# Shaping a minibinder against a halobacterial TIM barrel protein

Our target is a xylose isomerase-like TIM barrel domain-containing protein from Halobacteria. The site consists mostly of loops, where many acidic side chains sit among histidines and a few hydrophobic residues.

Here is the target: MRDYDVAVQTVVYQDYDLDGLLAELAETPVDTVELWGAHLSPADDEAAIEAGEAALAEAGVSICGYGVADLEGTEEAEAHVAFADRLGADYVTVNYPPARDDITEALCGLGETYGVDVAIHNYSSVHHDDLDAVFSSVADVRDVLARHDHPRLGVCVDTGHFLVMDESPEEAVPALGERIRAVHLKDTSEAEIEDAPGAGVLDLREFVGLLDEHATLAQPLVVEYELDEDVTAELVEAYGRIRAAMA

And here is our starting binder, 64 residues with two helices joined by a loop: MRRLRLLLEALRRAARAYHNRFRAFARRNGGRGSNAAFAELRQEYRQARRELRQELRQASDQDR

The two are predicted to dock like this:
């Protein structure tokens, strides 16, 4: 079993600004993030971006990825891919309509130009009304990846959104294989639709074992959930559950 | 059982409505969707979630 690093998607800290979330992370074993655009964005002015970069560096926090970027067209795609490169991120997570092959082709070219992996992120009925306008199934993702065989194009598997759609994350891993470039570990339970990994129905040990067998993931497992309170304590608990699943 | 499913569906509808409004607001504000102006909408969603979660706990306890 590979010993993956564990990161957090900063959306976990949606009630905090960047300085606040960095202070919270200092109390945890997690020192790597996928950075959410609400915390730092290519639309921010240059002084704010520089201050954010300095705060991350001073806190000793690494940036594995940036996202999820919701794309409506090809022109806005470059701003997000270029920003991931500026941050030193290895990947950008993206969301857009699966039928938009023009966006997919633009992302492939941008990923090559900026040296950043582009990872399509799946979603569910928890976030979107029109499921045909987002990647909501393993088949949606597999079909686009089959049409676009580019080394920079892959998938970010969000386990929670697949579970909400009655798709199996355990079946998603072998189906998507070496095209998996990122993972958002998220669970679902009766108490919380977007729960911390290991607190719901996700079989962490089985999922991580399948990643080791079928994928070539070189990135951290990224914790994601949407809870109202005690988010730092839950991050520590989730970290422990994921570490135990790898042992 | 059927009551618990209806409560879970209500939670999913509330979450979807919140995320639709969040994305619309974030798009108008250059991707910055977690500022103070959005906090009221988030509190409304969280209040609805707390009430539905309490109903779920009560329904689960009564099934014992």
């Amino acid at each position: 079993m590979r010993d993956y690093d564990v990161a957090v998607q900063t959306v976990v800290y949606q009630d905090y600004d960047l300085d606040g979330l960095l202070a919270e992370l200092a109390e945890t074993p997690v020192d790597t993030v996928e950075l959410w655009g609400a915390h730092l964005s290519p639309a921010d002015d240059e002084a704010a971006i520089e201050a954010g970069e300095a705060a991350l560096a001073e806190a000793g926090v690494s940036i594995c990825g940036y996202g999820v970027a919701d794309l409506e067209g090809t022109e806005e795609a470059e701003a997000h891919v270029a920003f991931a490169d500026r941050l030193g991120a290895d990947y950008v997570t993206v969301n857009y309509p699966p039928a938009r092959d023009d966006i997919t082709e633009a992302l492939c070219g941008l990923g090559e130009t900026y040296g950043v992996d582009v990872a399509i992120h799946n979603y569910s009925s928890v976030h979107h009304d029109d499921l045909d306008a987002v990647f909501s199934s393993v088949a949606d993702v597999r079909d686009v990846l089959a049409r676009h065989d580019h080394p920079r194009l892959g998938v970010c598997v969000d386990t929670g959104h697949f579970l909400v759609m009655d798709e199996s994350p355990e079946e998603a891993v072998p189906a998507l294989g070496e095209r998996i470039r990122a993972v958002h570990l998220k669970d679902t339970s009766e108490a919380e639709i977007e729960d911390a990994p290991g607190a719901g129905v996700l079989d962490l040990r089985e999922f991580v074992g399948l990643l080791d067998e079928h994928a070539t993931l070189a990135q951290p497992l990224v914790v994601e959930y949407e809870l109202d309170e005690d988010v730092t304590a839950e991050l520590v608990e989730a970290y422990g559950r994921i570490r135990a699943a790898m042992a | 059982m059927r009551r618990l499913r209806l409560l879970l569906e209500a939670l999913r509808r509330a979450a979807r409505a919140y995320h639709n409004r969040f994305r619309a607001f974030a798009r108008r504000n250059g991707g910055r969707g977690s500022n103070a102006a959005f906090a009221e909408l988030r509190q409304e969603y969280r209040q609805a979630r707390r009430e539905l979660r309490q109903e779920l706990r009560q329904a689960s306890d009564q099934d014992r």

All structures and binding effects are computed predictions, so experiments might tell another story. Each round mutates the parent, our best binder so far, and is compared with it.

## Round 1: asparagine 20 to valine, arginine 53 to lysine

This pair is predicted to be highly advantageous. On helix 1, Val20 gives up asparagine's hydrogen bond to target Asp129, while on helix 2, Lys53 keeps the salt bridge to target Glu192. Elsewhere, binder Arg12 and His19 gain contacts with target Val126. Perhaps helix 1 settles more snugly, though we cannot credit either mutation alone. Both carry forward.

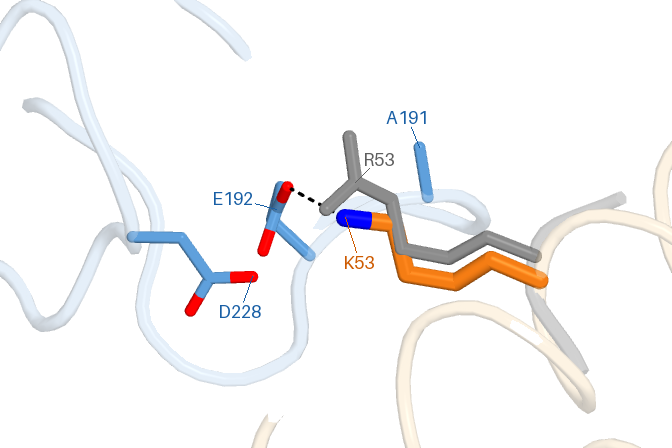
Arginine 53 to lysine, with the old side chain gray, the new one orange, and target Ala191, Glu192 and Asp228 blue. Throughout, dashed lines are the polar contacts of just the one model drawn; the text counts only contacts that most of the models share.

## Round 2: arginine 46 to alanine

The prediction here is severely damaging. Arg46, on helix 2, bridges target Asp15 and Asp228. Alanine has neither the charge nor the reach, and the binder can no longer be placed reliably, suggesting that this double salt bridge is an anchor. We keep the parent.

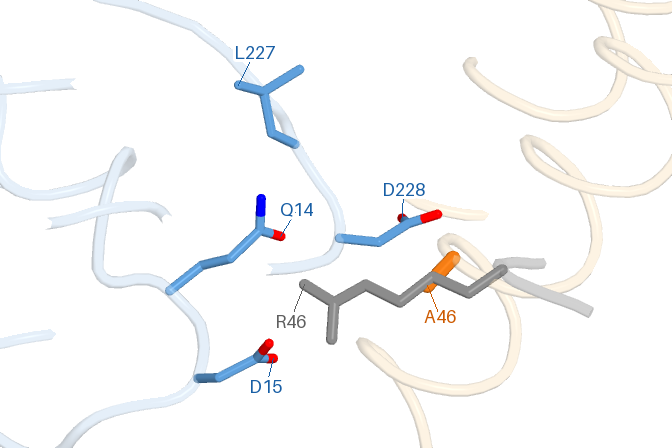
Arginine 46 to alanine, near target Asp15 and Asp228.

## Round 3: arginine 12 to methionine, tyrosine 18 to valine

Together, these helix 1 mutations are predicted to be very damaging. In the parent, Arg12 rests against target Val126 and Ile193, and Tyr18 hydrogen-bonds to target Gln14. Methionine removes a charge and valine cannot supply that bond, but with the binding mode uncertain, either could be responsible. Neither is kept.

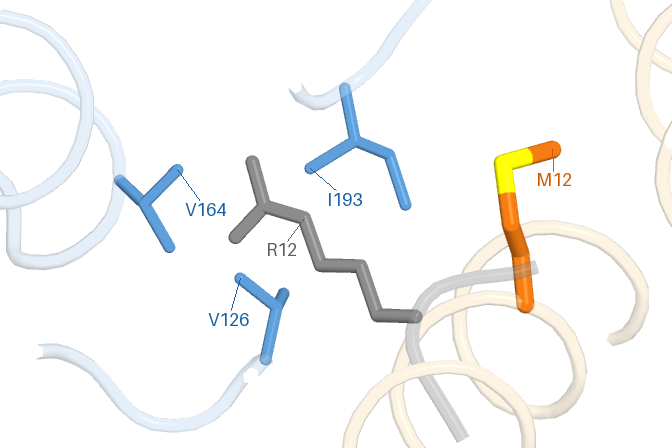
Arginine 12 to methionine, overlaid on the parent's pose near target Val126, Val164 and Ile193.

## Round 4: arginine 50 to valine

This mutation is predicted to be strongly damaging, and we drop it. Arg50, on helix 2, only grazes target Asp228, and valine makes no lasting contact, so local contacts hardly explain the result. More distant contacts with target Val126 and Ala38 disappear. Lost positive charge, or valine's poor fit in helices, might contribute.

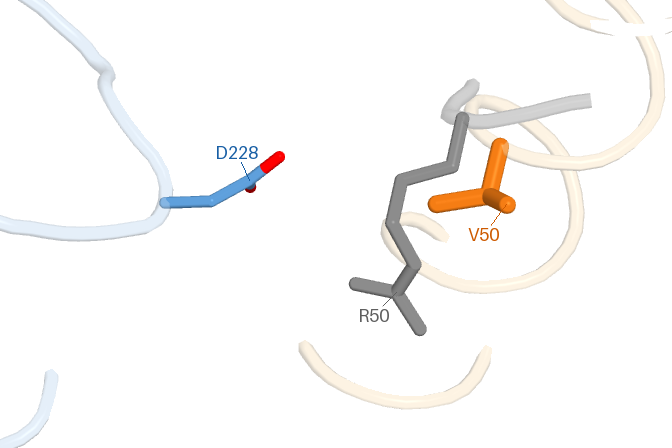
Arginine 50 to valine, beside target Asp228.

## Round 5: leucine 11 to phenylalanine, arginine 49 to tyrosine

These two are expected to be severely damaging. Binder Leu11 lies against target Ile193, while binder Arg49 pairs with target Asp228 and hydrogen-bonds to the backbone of target Glu226. The variant has no dependable placement, so crowding by the rings and loss of charge remain guesses. The parent stands.

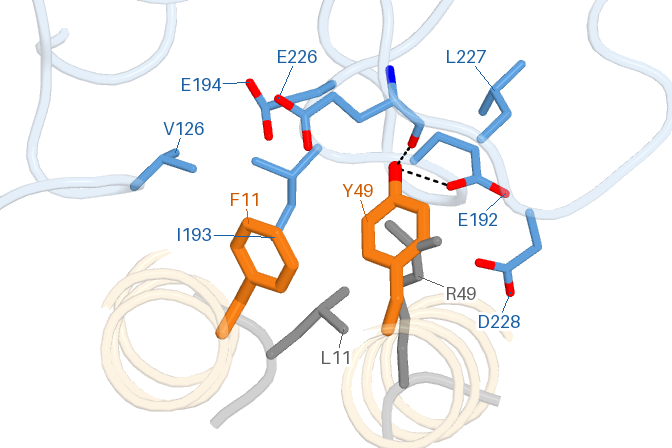
Arginine 49 to tyrosine and leucine 11 to phenylalanine, with target Ile193, Glu226 and Asp228.

## Round 6: alanine 15 to serine

Serine is predicted to be advantageous. Ala15, on helix 1, merely brushes target Val126 and Ile193, whereas Ser15 hydrogen-bonds to that valine's backbone. A small hydroxyl plausibly satisfies the loop without crowding it, outweighing contacts lost elsewhere with target Ile193 and Ala38. Ser15 joins the parent.

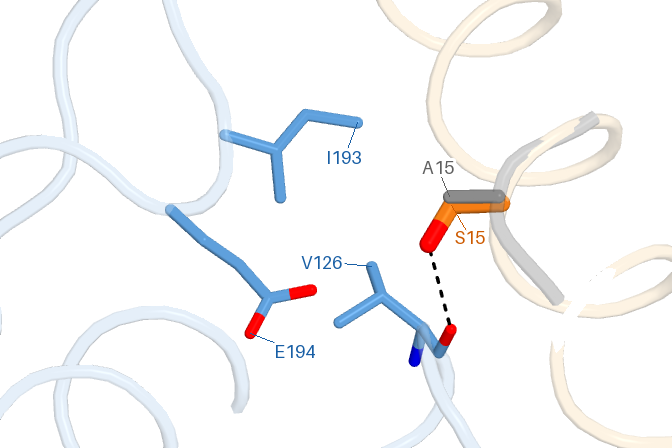
Alanine 15 to serine, with target Val126, Ile193 and Glu194.

## Round 7: leucine 11 to tyrosine, glycine 31 to aspartate, arginine 32 to tyrosine

We get a heavily damaging prediction and discard all three. Binder Leu11 and Gly31 make only glancing contacts, but Arg32, in the binder's loop, forms a salt bridge with target Asp44. No trustworthy complex emerges. Removing a positive charge and adding a negative one may suit this acidic surface poorly.

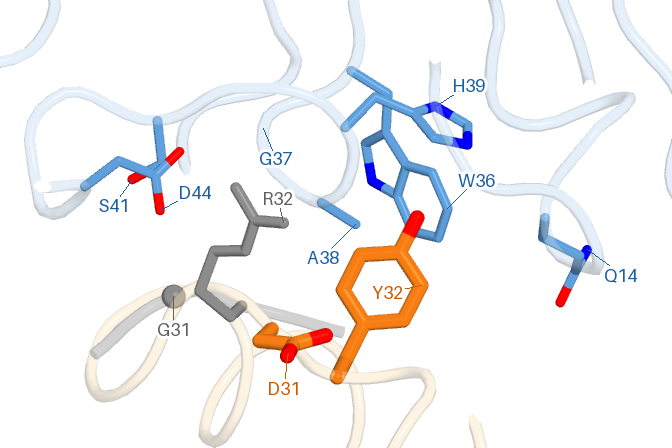
Arginine 32 to tyrosine and glycine 31 to aspartate, overlaid on the parent's pose near target Gly37, Ala38 and Asp44.

## Round 8: histidine 19 to serine, arginine 23 to glutamine, glycine 33 to isoleucine

This combination is predicted to be very damaging. Binder His19 hydrogen-bonds to target Val126, His127 and Glu226, and binder Arg23 to target His127 and His128. The binder's Gly33 just skims target Ala38. Shorter side chains at 19 and 23 may break the network, although the variant's position is unresolved. We retain the parent.

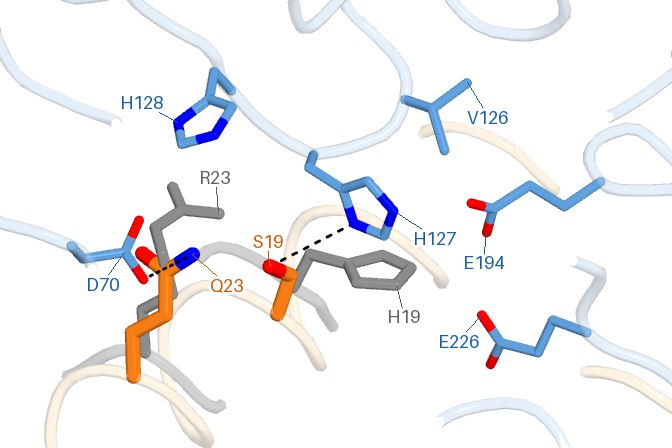
Histidine 19 to serine and arginine 23 to glutamine, with target Val126, His127, His128 and Glu226.

## Round 9: phenylalanine 22 to arginine, glycine 33 to leucine, arginine 49 to lysine

The trio is predicted to be advantageous. Binder Arg22 preserves phenylalanine's packing against target Trp36, adding a hydrogen bond to target Gln14 and a salt bridge to target Glu226. In the binder's loop, Leu33 nestles against target Gln14, Trp36, Ala38 and His39, where glycine offers almost nothing. Binder Lys49 retains the bridge to target Asp228 and also reaches Glu192. Charge pairing and packing may both help, and all three carry forward.

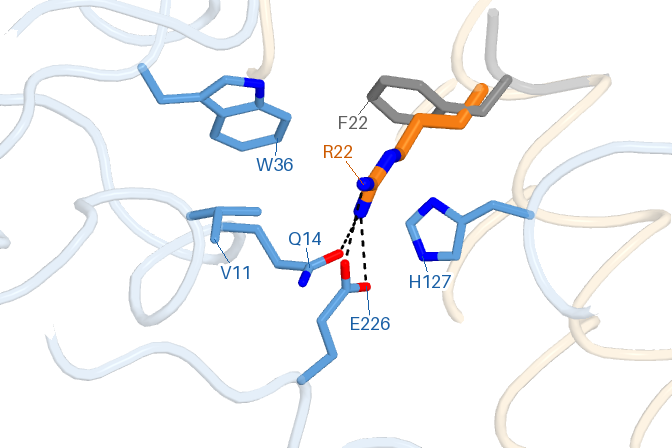
Phenylalanine 22 to arginine, with target Gln14, Trp36 and Glu226.

## Round 10: arginine 16 to histidine, arginine 42 to serine

The modelled effect is strongly damaging. On helix 1, His16 keeps arginine's packing but loses the hydrogen bond to target Ser125's backbone, and the salt bridge to target Asp129 becomes a hydrogen bond. On helix 2, Ser42 trades packing and a salt bridge for a hydrogen bond to target Asp15. Neutral partners seem poor substitutes here, and the parent stays.

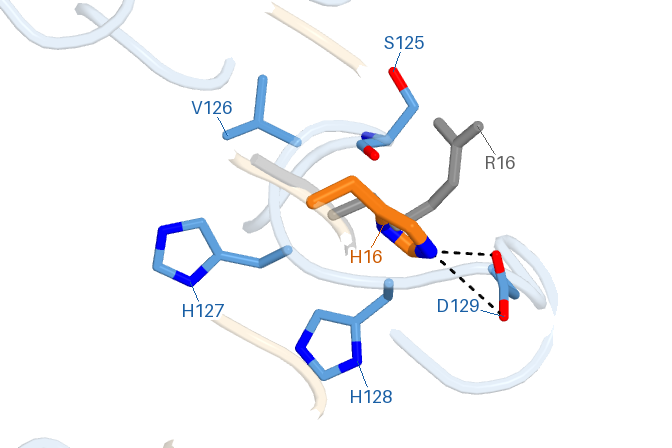
Arginine 16 to histidine, along the target loop from Ser125 to Asp129.

## Round 11: arginine 23 to lysine, arginine 32 to histidine

These mutations are predicted to be tolerated, with essentially no change. Binder Lys23 loses hydrogen bonds to target His127 and His128 but gains a salt bridge to target Asp70. Binder His32 replaces the salt bridge to target Asp44 with hydrogen bonds to that residue and target Ala38's backbone. The exchanges may balance out, and we keep the parent.

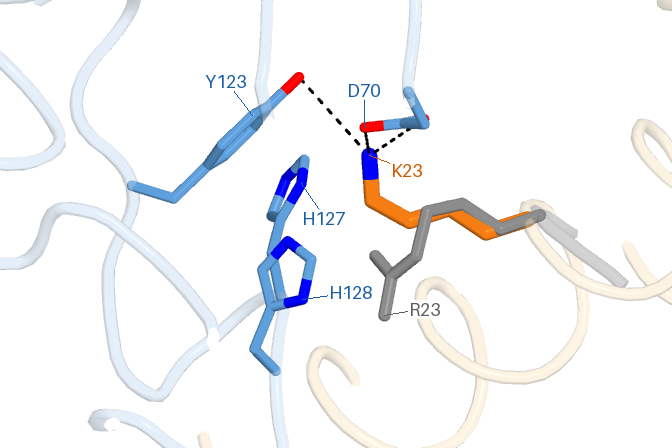
Arginine 23 to lysine, with target Asp70, His127 and His128.

## Round 12: arginine 16 to tyrosine, arginine 22 to lysine

This pair is expected to be highly damaging. Binder Tyr16 still lies along the target loop, but without arginine's bonds to target Ser125 and Asp129. Binder Lys22 touches target Trp36 yet loses Gln14 and Glu226, suggesting that charge alone cannot reproduce arginine's reach and branched hydrogen bonding. Neither is adopted.

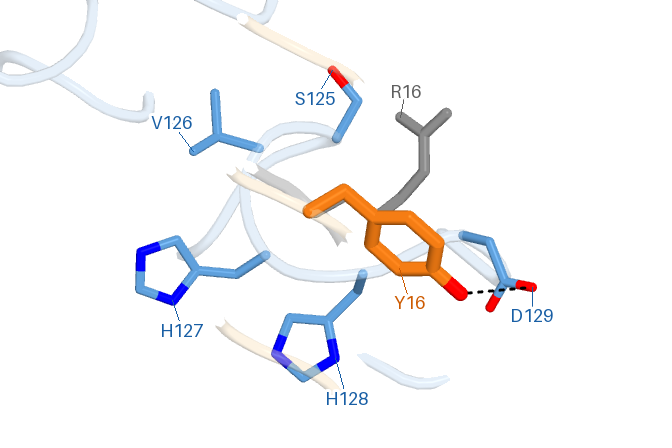
Arginine 16 to tyrosine, beside target Ser125 through Asp129.

## Round 13: arginine 22 to aspartate, arginine 42 to tyrosine

A severely damaging prediction leaves the parent in place. Its Arg22 and Arg42 pair with target Glu226 and Asp15, respectively. Aspartate could repel the former, and tyrosine offers the latter no charge. That is inference, since the variant finds no convincing arrangement on the target.

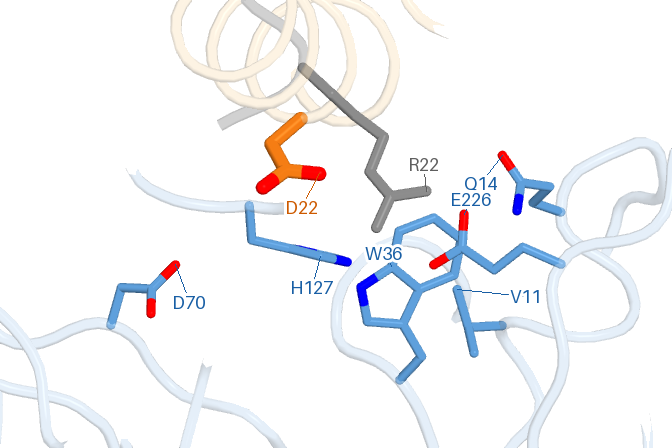
Arginine 22 to aspartate, with target Gln14, Trp36 and Glu226.

## Round 14: serine 15 to methionine, arginine 16 to tyrosine, arginine 22 to histidine

These helix 1 mutations are predicted to be very damaging, and none is kept. They remove the hydroxyl bonded to target Val126 and the arginines paired with target Asp129 and Glu226. The new contacts cannot be read reliably, but lost polar bonds and added bulk are both plausible causes.

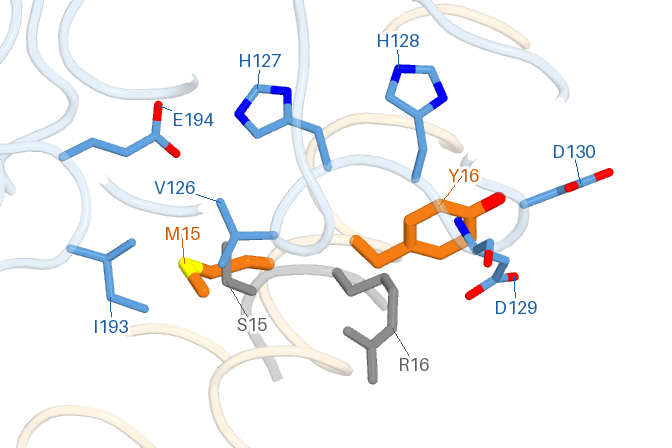
Arginine 16 to tyrosine and serine 15 to methionine, overlaid on the parent's pose near target Val126, Asp129 and Ile193.

## Round 15: phenylalanine 38 to histidine, lysine 53 to arginine

This helix 2 pair is predicted to be advantageous. Phenylalanine scarcely meets target Gln14, whereas binder His38 packs against it and hydrogen-bonds to it. That glutamine also gains a bond from binder Arg42 while losing one from Arg22. The binder's restored Arg53 gives up lysine's bond to target Ala191's backbone but bridges target Glu192 and Asp228. Either mutation may help, and we keep both.

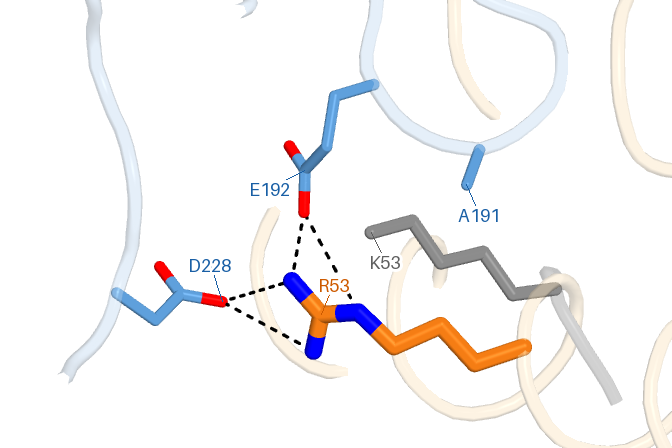
Lysine 53 to arginine, with target Ala191, Glu192 and Asp228.

## The resulting binder

Round 15 gives our best design overall: MRRLRLLLEALRRASRAYHVRRRAFARRNGGRLSNAAHAELRQEYRQAKRELRQELRQASDQDR

It differs from the start at Ser15, Val20, Arg22, Leu33, His38 and Lys49. Together these are predicted to be highly advantageous, and the interface is modelled with confidence.

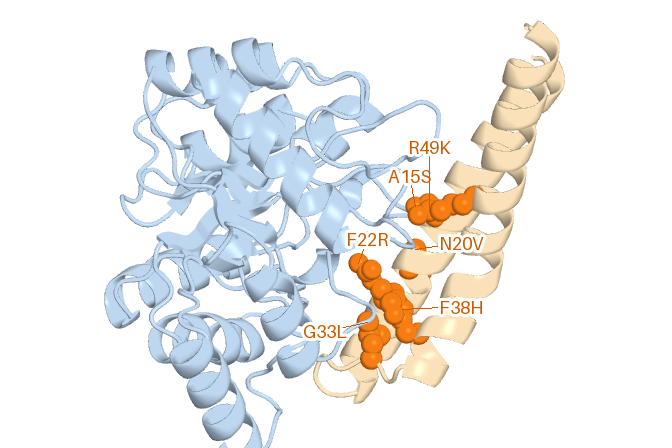
The final complex, with the target pale blue, the binder pale orange, and side chains that differ from the start as orange spheres.

## What this target wants

The predictions favor long, positive side chains facing the target's acids. On helix 2, the clearest case is Arg46, between target Asp15 and Asp228. Binder Arg42 also meets that Asp15, while 49 and 53 can present lysine or arginine to target Glu192 and Asp228. Binder Arg50 matters despite little contact.

On helix 1, they favor Arg16 and Arg22 opposite target Asp129 and Glu226, with a small hydroxyl at 15 and hydrogen-bonding His19 along the target's Val126 loop. Binder Val20, hydrophobic Leu33 beside target Trp36, and polar His38 beside target Gln14 also belong to favored combinations, though none is tested alone. Binder positions 23 and 32 allow some freedom when the replacements keep polar contacts.

What the predictions disfavor is trading the anchoring arginines for short, aromatic or acidic residues. So preserve those salt bridges, then add hydrogen bonds and packing where the binder only grazes the target.